Mutating an antibody Fv against a DUF3870 domain-containing protein from Pseudonocardiaceae

Target sequence: MDARKHMIVVGYAKVPAQSTTHATREFFSISLLVEPPDSRVLAVDSTAATAMAREWLSSLLVGADLTADDAPYLAAVDRNYVGTAAGSIKQAIRDAWRRFPAG

Starting Fv: VH: QVQLVQSGAEVKKPGSSVKVSCKASGGSSDSYVISWVRQAPGQGLEWMGRILTIYGSTNYAQKFQGRVTITADKSTSTAYMELSSLRSEDTAVYYCARHDLDRDYDYSHYYLIVWGQGTAVTVSS VL: DIQMTQSPSSLSASVGDRVTITCRASQSIIAALSWYQQKPGKAPKLLIYAADILASGVPSRFSGSGSGTDFTLTITSLQPEDFATYYCQQDGAITRTFGQGTKVEIK

Backbone model:
């Protein structure tokens, strides 16, 4: 990884509803590594709580073309991710795809 | 909305090159992909390559690597595909296709691809 | 490059028939698969993307399914305008590839 030649594209999930002082604002993010001018995802990291979930997301998104549609990856989350974070994961993927062409 | 108009039919001799244009009208995105696809008579569709306009970067199918060059001119909204060292098996209709990388924040999912009308290229001696 | 294999190469069917066309990828493409319809002398028309999402304006008799390597296009009641050639295309990799096509003909 080299910040001089690699770009990180970060997608965010919406912030959860505010709660009392016993809870913190919760967000979810996915970081995608690319090397311009190539649009292929080289590496993936996320704020998923477990290493298994982070590794699963990496296996889903590494090799994806950020200039292609994100719907295939959203569908894979729906099919193969069983958990309360599924909505946040999809939102973060979609947000990352949206940010990439913005430069 | 976006319409793609391609240059006219061409007849070429083996060993020469052809350059096909694909001009866009409409559309508001500065960030889009132009793909080139060909189809020989009676045959299937064959993906040749693409250009990503924001970076000017190209990717080509291995079969065409070294013979195809795809370029884009943003000032005229025109993309070009040039195929060199033509052979009779390059006789085909050549299509351009465009999809925009516009990102709406409303999260509405919508995929749109627009095709040109095709350009017939005949390679014969 | 990822190889896409369609089956069958051609088929004969009657109006009202249920038609099934399959497409297999040489490696997993998740759900990054599109189906196109093409009539003679015309550019391809997108029917389905992301394996199972109907493109705008496409009749509901068309449906797609599958993930990973095996995908299916189904037409539940074939209409006269559906006699055409159908192609799958993967966009799971930077380099896209088409299947060889399936021609659907009147019996």
């Amino acid at each position: 990884m080299d910040a001089r030649k690699h770009m990180i594209v970060v997608g965010y999930a919406k912030v959860p509803a505010q709660s009392t002082t016993h809870a913190t604002r919760e967000f979810f993010s996915i970081s995608l590594l690319v090397e311009p001018p190539d649009s292929r995802v080289l590496a993936v990291d996320s704020t998923a709580a477990t290493a298994m979930a982070r590794e699963w997301l990496s296996s889903l998104l590494v090799g994806a073309d950020l200039t292609a549609d994100d719907a295939p990856y959203l569908a894979a989350v729906d099919r193969n991710y069983v958990g309360t974070a599924a909505g946040s994961i999809k939102q973060a993927i979609r947000d990352a795809w949206r940010r990439f062409p913005a430069g | 909305q976006v319409q793609l108009v391609q240059s006219g039919a061409e007849v070429k001799k083996p060993g020469s090159s052809v350059k096909v244009s694909c001009k866009a009208s409409g559309g508001s995105s500065d960030s889009y992909v132009i793909s080139w696809v060909r189809q020989a008579p009676g045959q299937g569709l064959e993906w040749m390559g693409r250009i990503l306009t924001i970076y000017g970067s190209t990717n080509y199918a291995q079969k065409f690597q070294g013979r195809v060059t795809i370029t884009a001119d943003k000032s005229t909204s025109t993309a070009y595909m040039e195929l060199s060292s033509l052979r009779s098996e390059d006789t085909a209709v050549y299509y351009c296709a465009r999809h925009d990388l516009d990102r709406d924040y409303d999260y509405s999912h919508y995929y749109l691809i627009v095709w040109g009308q095709g350009t017939a290229v005949t390679v014969s001696s | 490059d990822i190889q896409m294999t369609q089956s069958p190469s051609s088929l004969s069917a009657s109006v009202g028939d249920r038609v099934t066309i399959t497409c297999r990828a040489s490696q997993s493409i998740i759900a990054a698969l599109s189906w196109y319809q093409q009539k003679p002398g015309k550019a391809p028309k997108l029917l389905i993307y992301a394996a199972d999402i109907l493109a705008s304006g496409v009749p509901s008799r068309f449906s797609g399914s599958g993930s990973g390597t095996d995908f299916t296009l189904t037409i539940t009641s074939l209409q006269p305008e559906d006699f055409a050639t159908y192609y799958c295309q993967q966009d799971g990799a930077i380099t896209r590839t088409f299947g060889q096509g399936t021609k659907v003909e009147i019996k």

The site centred on a target loop bearing Asp65, Thr67 and Asp69, with the helical residues Pro72, Tyr73 and Arg94 to Pro101 nearby. Numbering is sequential along each chain; antibody residues carry VH or VL, and unlabelled residues are the target's. Every structure and binding outcome here was computed, not measured. Each round was compared with the baseline, the best design up to then.

1. VH S57D changed a CDR-H2 serine hydrogen-bonded to the Pro37 backbone, VH S108T a residue without steady contact, and VL R96S the salt-bridge partner of Asp65. The variant was predicted to bind far worse, with no reliable pose. Losing the charge pair may have contributed.

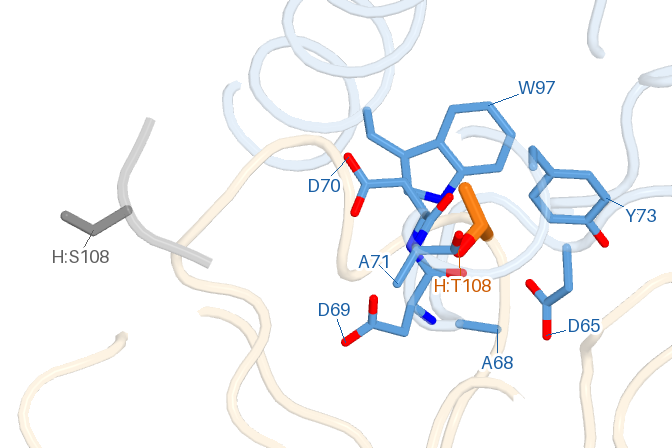
VH S108T is overlaid on the baseline pose near Asp69 and Asp70, with the old side chain gray, the new orange and target residues blue. Only one of the repeated predictions is pictured each time, with dashes for its possible hydrogen bonds; the description keeps to bonds found in a majority of the models.

2. VH H109S replaced a CDR-H3 histidine hydrogen-bonded to Asp69, while VL A31G and D91Y changed residues resting on Pro72 and grazing Ala68, respectively. With these introduced, the Fv became a tighter predicted binder and the new baseline. VL Tyr91 packed against Ala68, Asp69 and Pro72 and hydrogen-bonded to Asp69, while VH Ser109 bonded to Asp70. VL Gly31 only brushed Pro72, and VH Tyr111 left Asp69. Exchanging a carboxylate for an aromatic ring beside an acidic loop plausibly helped, although no mutation was tested alone.

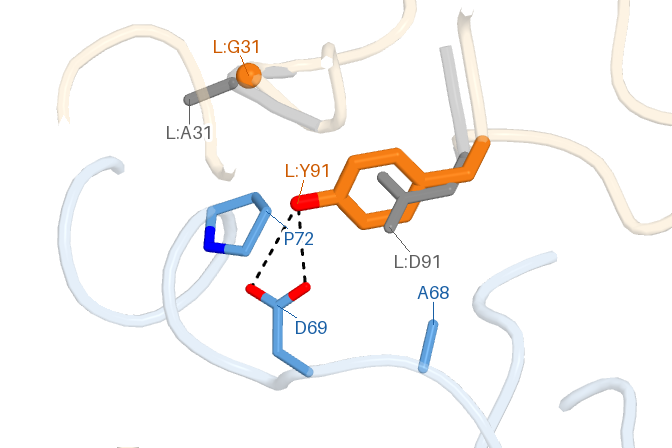
VL D91Y and A31G are shown with Ala68, Asp69 and Pro72.

3. VH R50N replaced the CDR-H2 arginine that bonded to Ser39 and Thr67 and paired with Asp65. VH L101Q and D106Q changed residues lying against Asp69 and grazing Arg94, respectively. The binding prediction was much weakened, and no dependable pose emerged. Asparagine probably lacked the reach and charge to stand in for arginine.

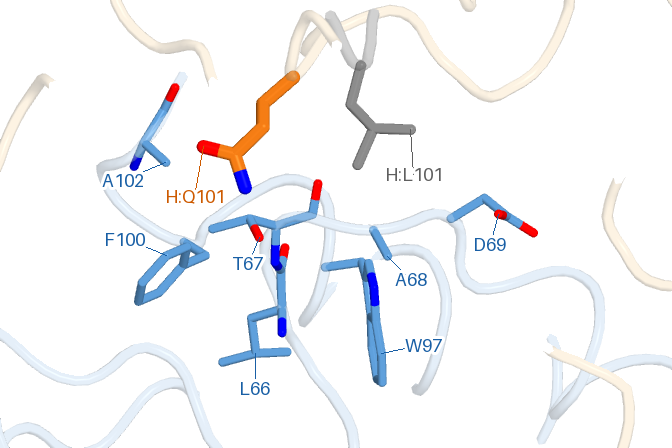
VH L101Q is overlaid on the baseline pose near Thr67, Asp69 and Trp97.

4. VH S109N altered the partner of Asp70, VL A32L a CDR-L1 contact with Pro72, and VL I53K a residue skimming Ala71. The variant was predicted to bind far worse and could not be placed confidently. Enlarging two small contact residues may have crowded the interface.

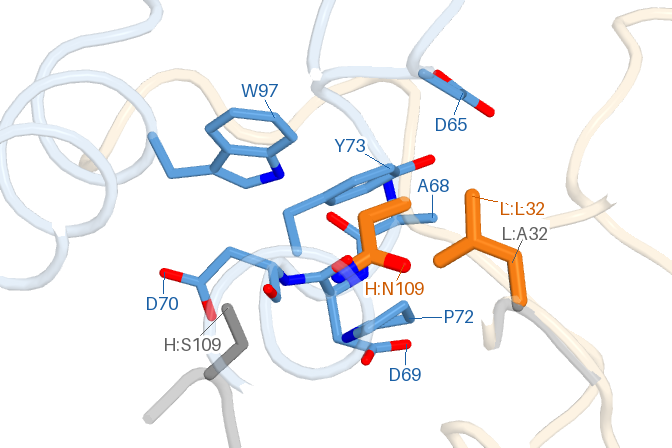
VL A32L and VH S109N are overlaid on the baseline pose near Asp70 and Pro72.

5. VH L101I and S109K changed the residues meeting Asp69 and Asp70, and VL I30D changed a CDR-L1 isoleucine packed against Leu60 and Tyr73. Together they made a much weaker predicted binder. VH Ile101 shifted to Thr67, VH Lys109 found no steady partner, and VL Asp30 scarcely reached Leu60 and Tyr73. A carboxylate probably suited that hydrophobic patch poorly.

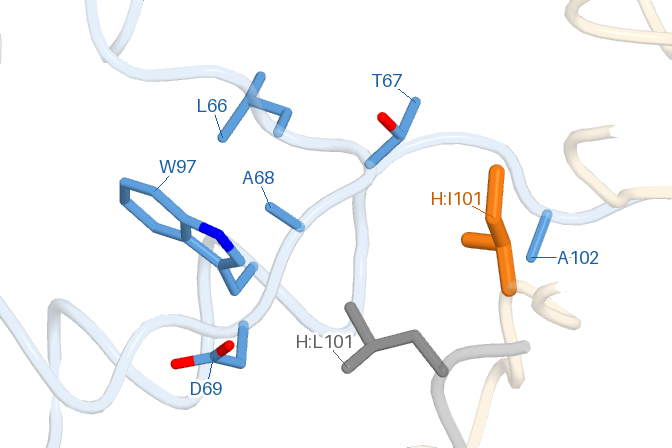
VH L101I is shown with Thr67, Asp69 and Trp97.

6. VH L101V shortened the leucine against Asp69, and VH S108G changed a serine grazing Arg94. VH R103Y replaced an arginine that lay on Arg98 and bonded to the Leu66 and Trp97 backbones. Predicted binding fell sharply, leaving no credible pose. A rigid ring may have fitted badly where a flexible side chain had reached the backbone.

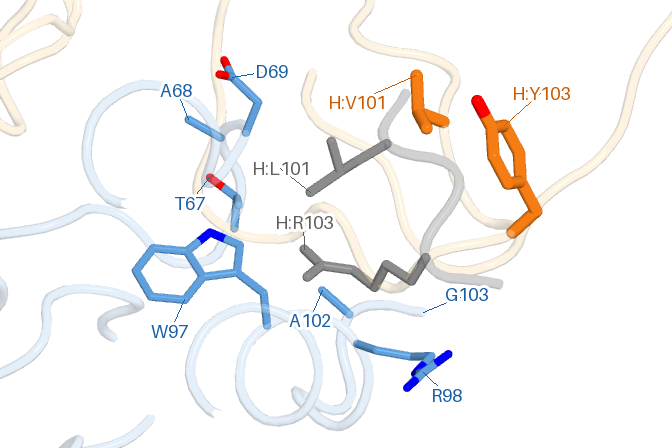
VH R103Y and L101V are overlaid on the baseline pose near Asp69, Trp97 and Arg98.

7. VH S31T changed a CDR-H1 serine at the target's C-terminal edge, VH Y55I a CDR-H2 ring against Pro36 and Pro37, and VL I30L the contact with Leu60 and Tyr73. The variant was predicted to bind far worse, with its placement uncertain. Both packing positions stayed hydrophobic, so shape may have mattered too.

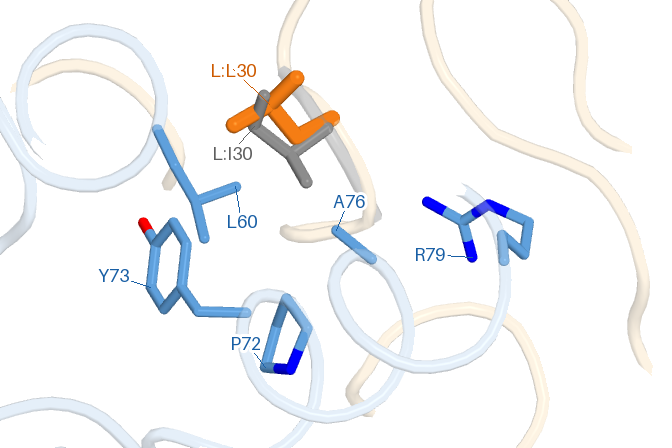
VL I30L is overlaid on the baseline pose near Leu60 and Tyr73.

8. VL I30T, A32V and Y49F changed the residues against Leu60 and Tyr73, Pro72, and Asp69, respectively. Once they were introduced, the Fv became a much weaker predicted binder. VL Val32 and Phe49 kept those contacts, but VL Thr30 only brushed Leu60, Pro72 and Ala76. VL Tyr91 lost Pro72 and VH Arg103 lost Arg98, suggesting that the disturbance spread beyond the mutated residues.

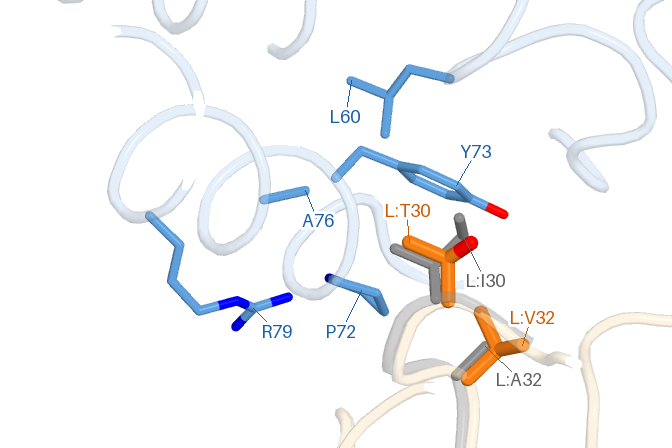
VL I30T and A32V are shown with Leu60, Pro72 and Tyr73.

9. VH S109Q changed the partner of Asp70, VL G92P a CDR-L3 glycine skimming Gly63 and Tyr73, and VL R96I the partner of Asp65. The binding prediction was much weakened, with no trustworthy pose. Isoleucine could not form the salt bridge, and proline may have distorted the loop.

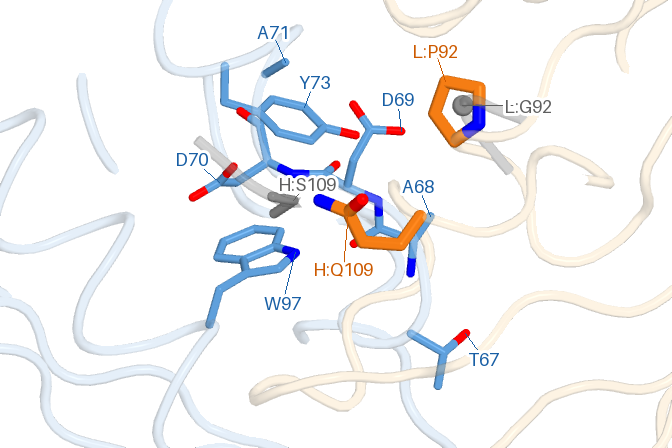
VH S109Q and VL G92P are overlaid on the baseline pose near Asp70 and Tyr73.

10. VH R50Q replaced the arginine serving Ser39, Asp65 and Thr67, and VH I54D a contact with Pro101 and Ala102. VL Y91N removed the ring against Ala68, Asp69 and Pro72. The variant was predicted to bind far worse and had no convincing pose. Giving up a charge pair and nonpolar packing together was probably costly.

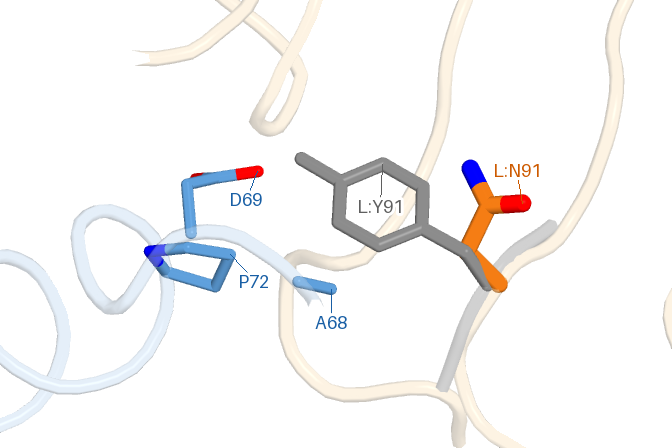
VL Y91N is overlaid on the baseline pose near Ala68, Asp69 and Pro72.

11. VH L101D, VL Y49R and VL Y91W each changed a residue packed against Asp69. With all three, the Fv became a much weaker predicted binder, without a reliable pose. The added aspartate may have repelled Asp69, and tryptophan lacked the tyrosine hydroxyl.

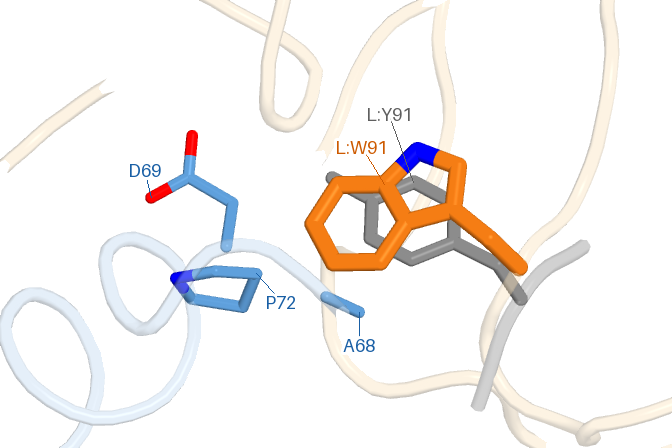
VL Y91W is shown with Ala68, Asp69 and Pro72.

12. VH D104G and Y107S changed CDR-H3 residues that grazed Arg98 and Arg94, respectively, and VL G92K changed the glycine near Gly63 and Tyr73. The binding prediction improved, and this variant became the baseline. VL Lys92 packed against Tyr73, VH Ser107 made a backbone hydrogen bond to Arg94, and VH Ile54 gained Phe100; VH Gly104 had no steady contact. The lysine's long aliphatic stem may have suited the aromatic ring, though the credit could not be divided.

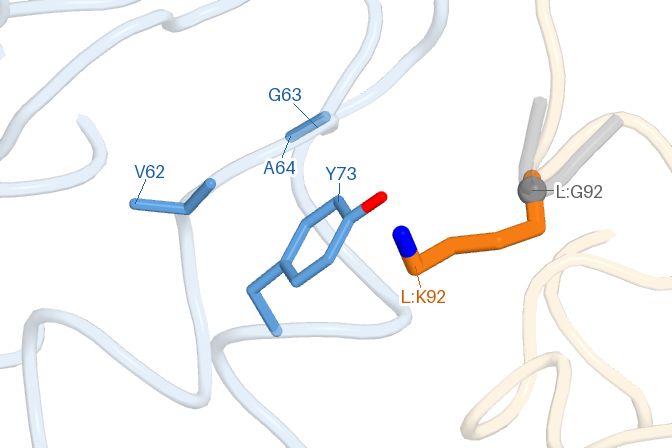
VL G92K is shown with Val62, Gly63, Ala64 and Tyr73.

13. VH S31T changed the serine skimming Pro101, VH R103Y the arginine now bonded to the Ala68 backbone, and VL I30M the contact with Leu60 and Tyr73. The variant was predicted to bind far worse, and its pose was unresolved. Each position had figured in an earlier loss, so the cause remained ambiguous.

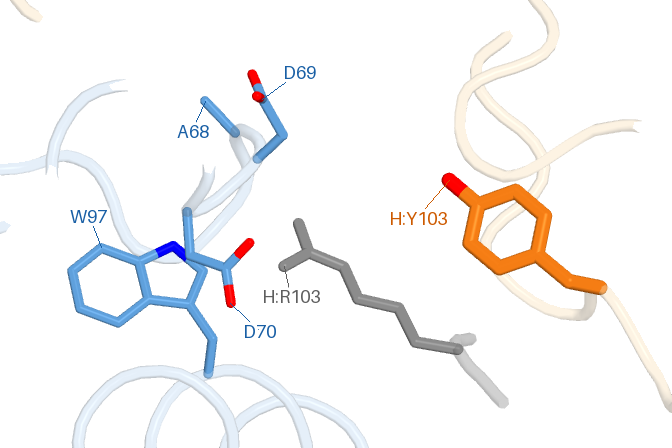
VH R103Y is overlaid on the baseline pose near Ala68 and Trp97.

14. VH Y105E replaced a CDR-H3 ring lying on Arg98, while VH G104S and VL A93S changed residues without steady contacts. The Fv became neither a tighter nor a weaker predicted binder, and the baseline stood. VH Glu105 formed a salt bridge with Arg98, and VH Asp102 another with Arg94. However, VH Arg103 lost its bond to Ala68, and VH Ile54 moved from Phe100 to Pro101. These changes may have offset one another.

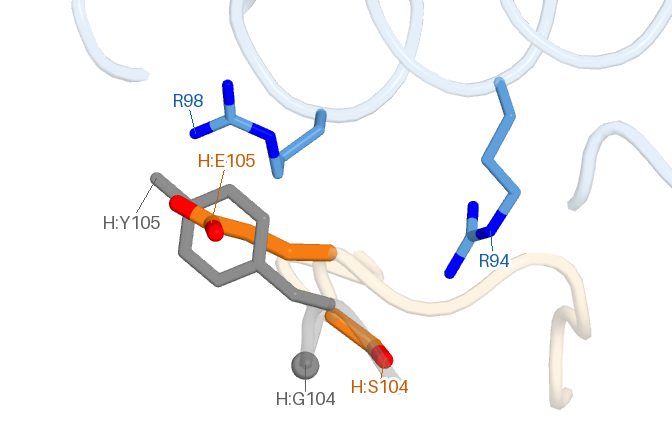
VH Y105E and G104S are shown with Arg94 and Arg98.

15. VH L52H changed a CDR-H2 leucine against Thr67, VH R103Y the partner of the Ala68 backbone, and VL R96S the partner of Asp65. Predicted binding dropped steeply, and no dependable pose remained. All three had touched the central loop, so their losses probably compounded.

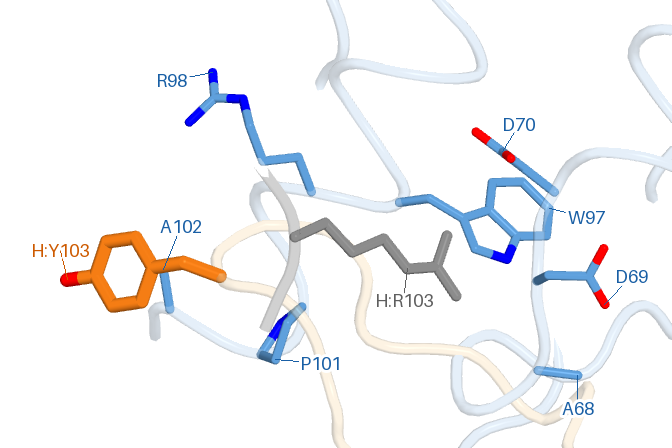
VH R103Y is overlaid on the baseline pose near Ala68, Trp97 and Arg98.

16. VH Y55S removed the ring against Pro36, Pro37 and Phe100, alongside VH S31T near Pro101 and VH G104S, which had no steady partner. The variant was predicted to bind far worse, with no credible pose. VH G104S had been tolerated in round 14, pointing to the lost aromatic packing or to VH S31T.

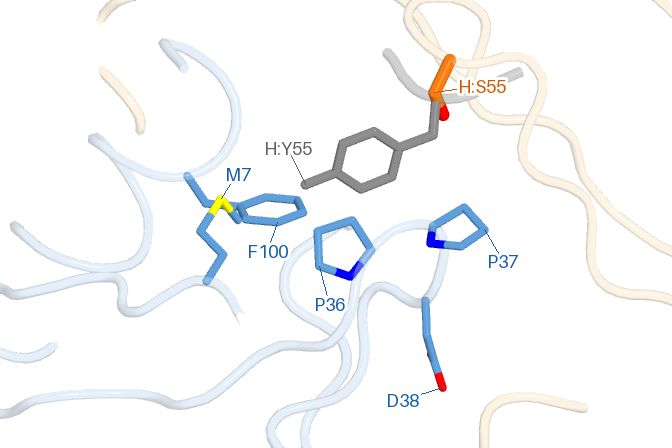
VH Y55S is overlaid on the baseline pose near Pro36, Pro37 and Phe100.

17. VH Y111R changed a CDR-H3 tyrosine that was again against Asp69, VL G31V a glycine brushing Pro72, and VL R96T the partner of Asp65. These made the Fv a weaker predicted binder. VH Arg111 paired with Asp69, VH Asp102 paired with Arg94, and VL Val31 packed on Pro72. But VL Thr96 had no steady contact, and both VH Arg103 and VL Tyr91 lost Ala68. Salt bridges elsewhere apparently did not make up for the losses at Asp65 and Ala68.

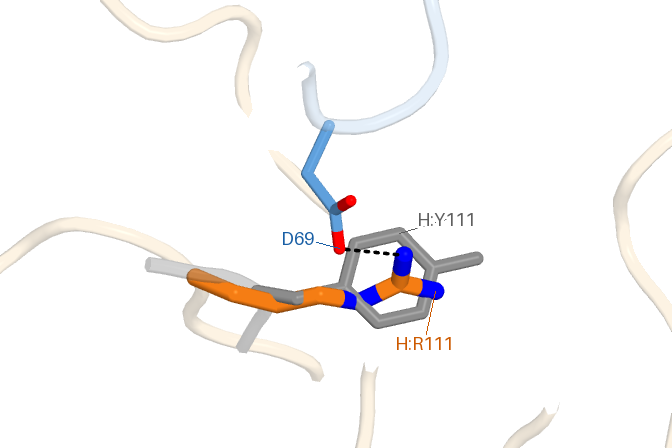
VH Y111R is shown with Asp69.

18. VH R103Q, Y105K and Y111N changed the residues contacting the Ala68 backbone, Arg98 and Asp69, respectively. The binding prediction was essentially unchanged, and the baseline was kept. VH Gln103 only grazed Arg98, VH Lys105 and Asn111 had no steady contacts, and VH Ile54 lost Phe100, while VL Lys92 gained a bond to the Val62 backbone. The original CDR-H3 contacts therefore seemed dispensable, and the earlier losses with VH R103Y more likely reflected tyrosine itself or the accompanying mutations.

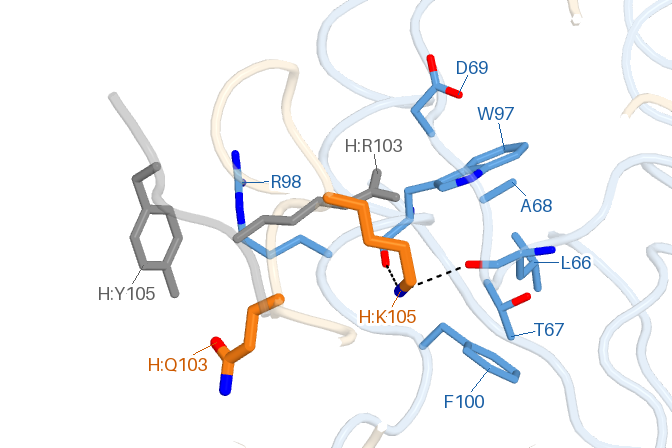
VH R103Q and Y105K are shown with Ala68, Asp69, Trp97 and Arg98.

The best design came from round 12 and carried VH D104G, Y107S and H109S with VL A31G, D91Y and G92K. It was predicted to bind far better than the starting Fv, with a confidently modelled interface.

Final Fv: VH: QVQLVQSGAEVKKPGSSVKVSCKASGGSSDSYVISWVRQAPGQGLEWMGRILTIYGSTNYAQKFQGRVTITADKSTSTAYMELSSLRSEDTAVYYCARHDLDRGYDSSSYYLIVWGQGTAVTVSS VL: DIQMTQSPSSLSASVGDRVTITCRASQSIIGALSWYQQKPGKAPKLLIYAADILASGVPSRFSGSGSGTDFTLTITSLQPEDFATYYCQQYKAITRTFGQGTKVEIK

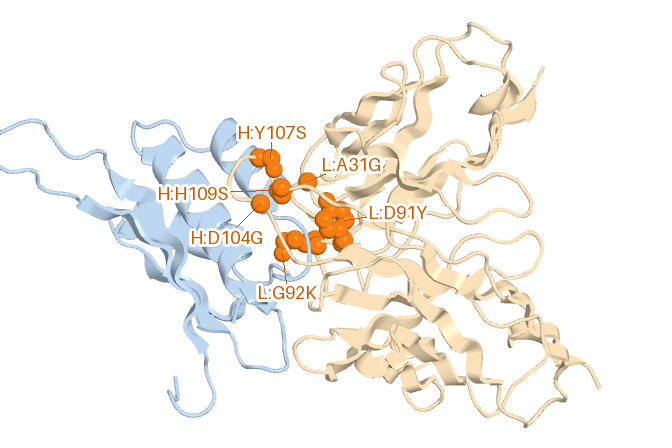
The final complex is shown with the target pale blue, the Fv pale orange and side chains that differ from the start as orange spheres.

Because mutations came in groups, the preferences of individual positions remained inferences. At the acidic central loop, the predictions favored arginines at VH 50 and VL 96 for Asp65, tyrosine at VL 91 for Ala68, Asp69 and Pro72, and serine at VH 109 for Asp70. Around it, they favored closely fitted packing: VH Leu52 and Leu101 on Thr67, VH Tyr55 on Pro36, Pro37 and Phe100, VL Ile30 on Leu60 and Tyr73, a small VL Ala32 on Pro72, and VL Lys92 along Tyr73. VH 103, 104, 105 and 111 tolerated some polar replacements, but extra salt bridges brought no net predicted gain. The predictions argued against removing either Asp65 partner, putting carboxylates on hydrophobic contacts, enlarging VL Ala32 or VH Ser109, and assuming that similar hydrophobic side chains were interchangeable.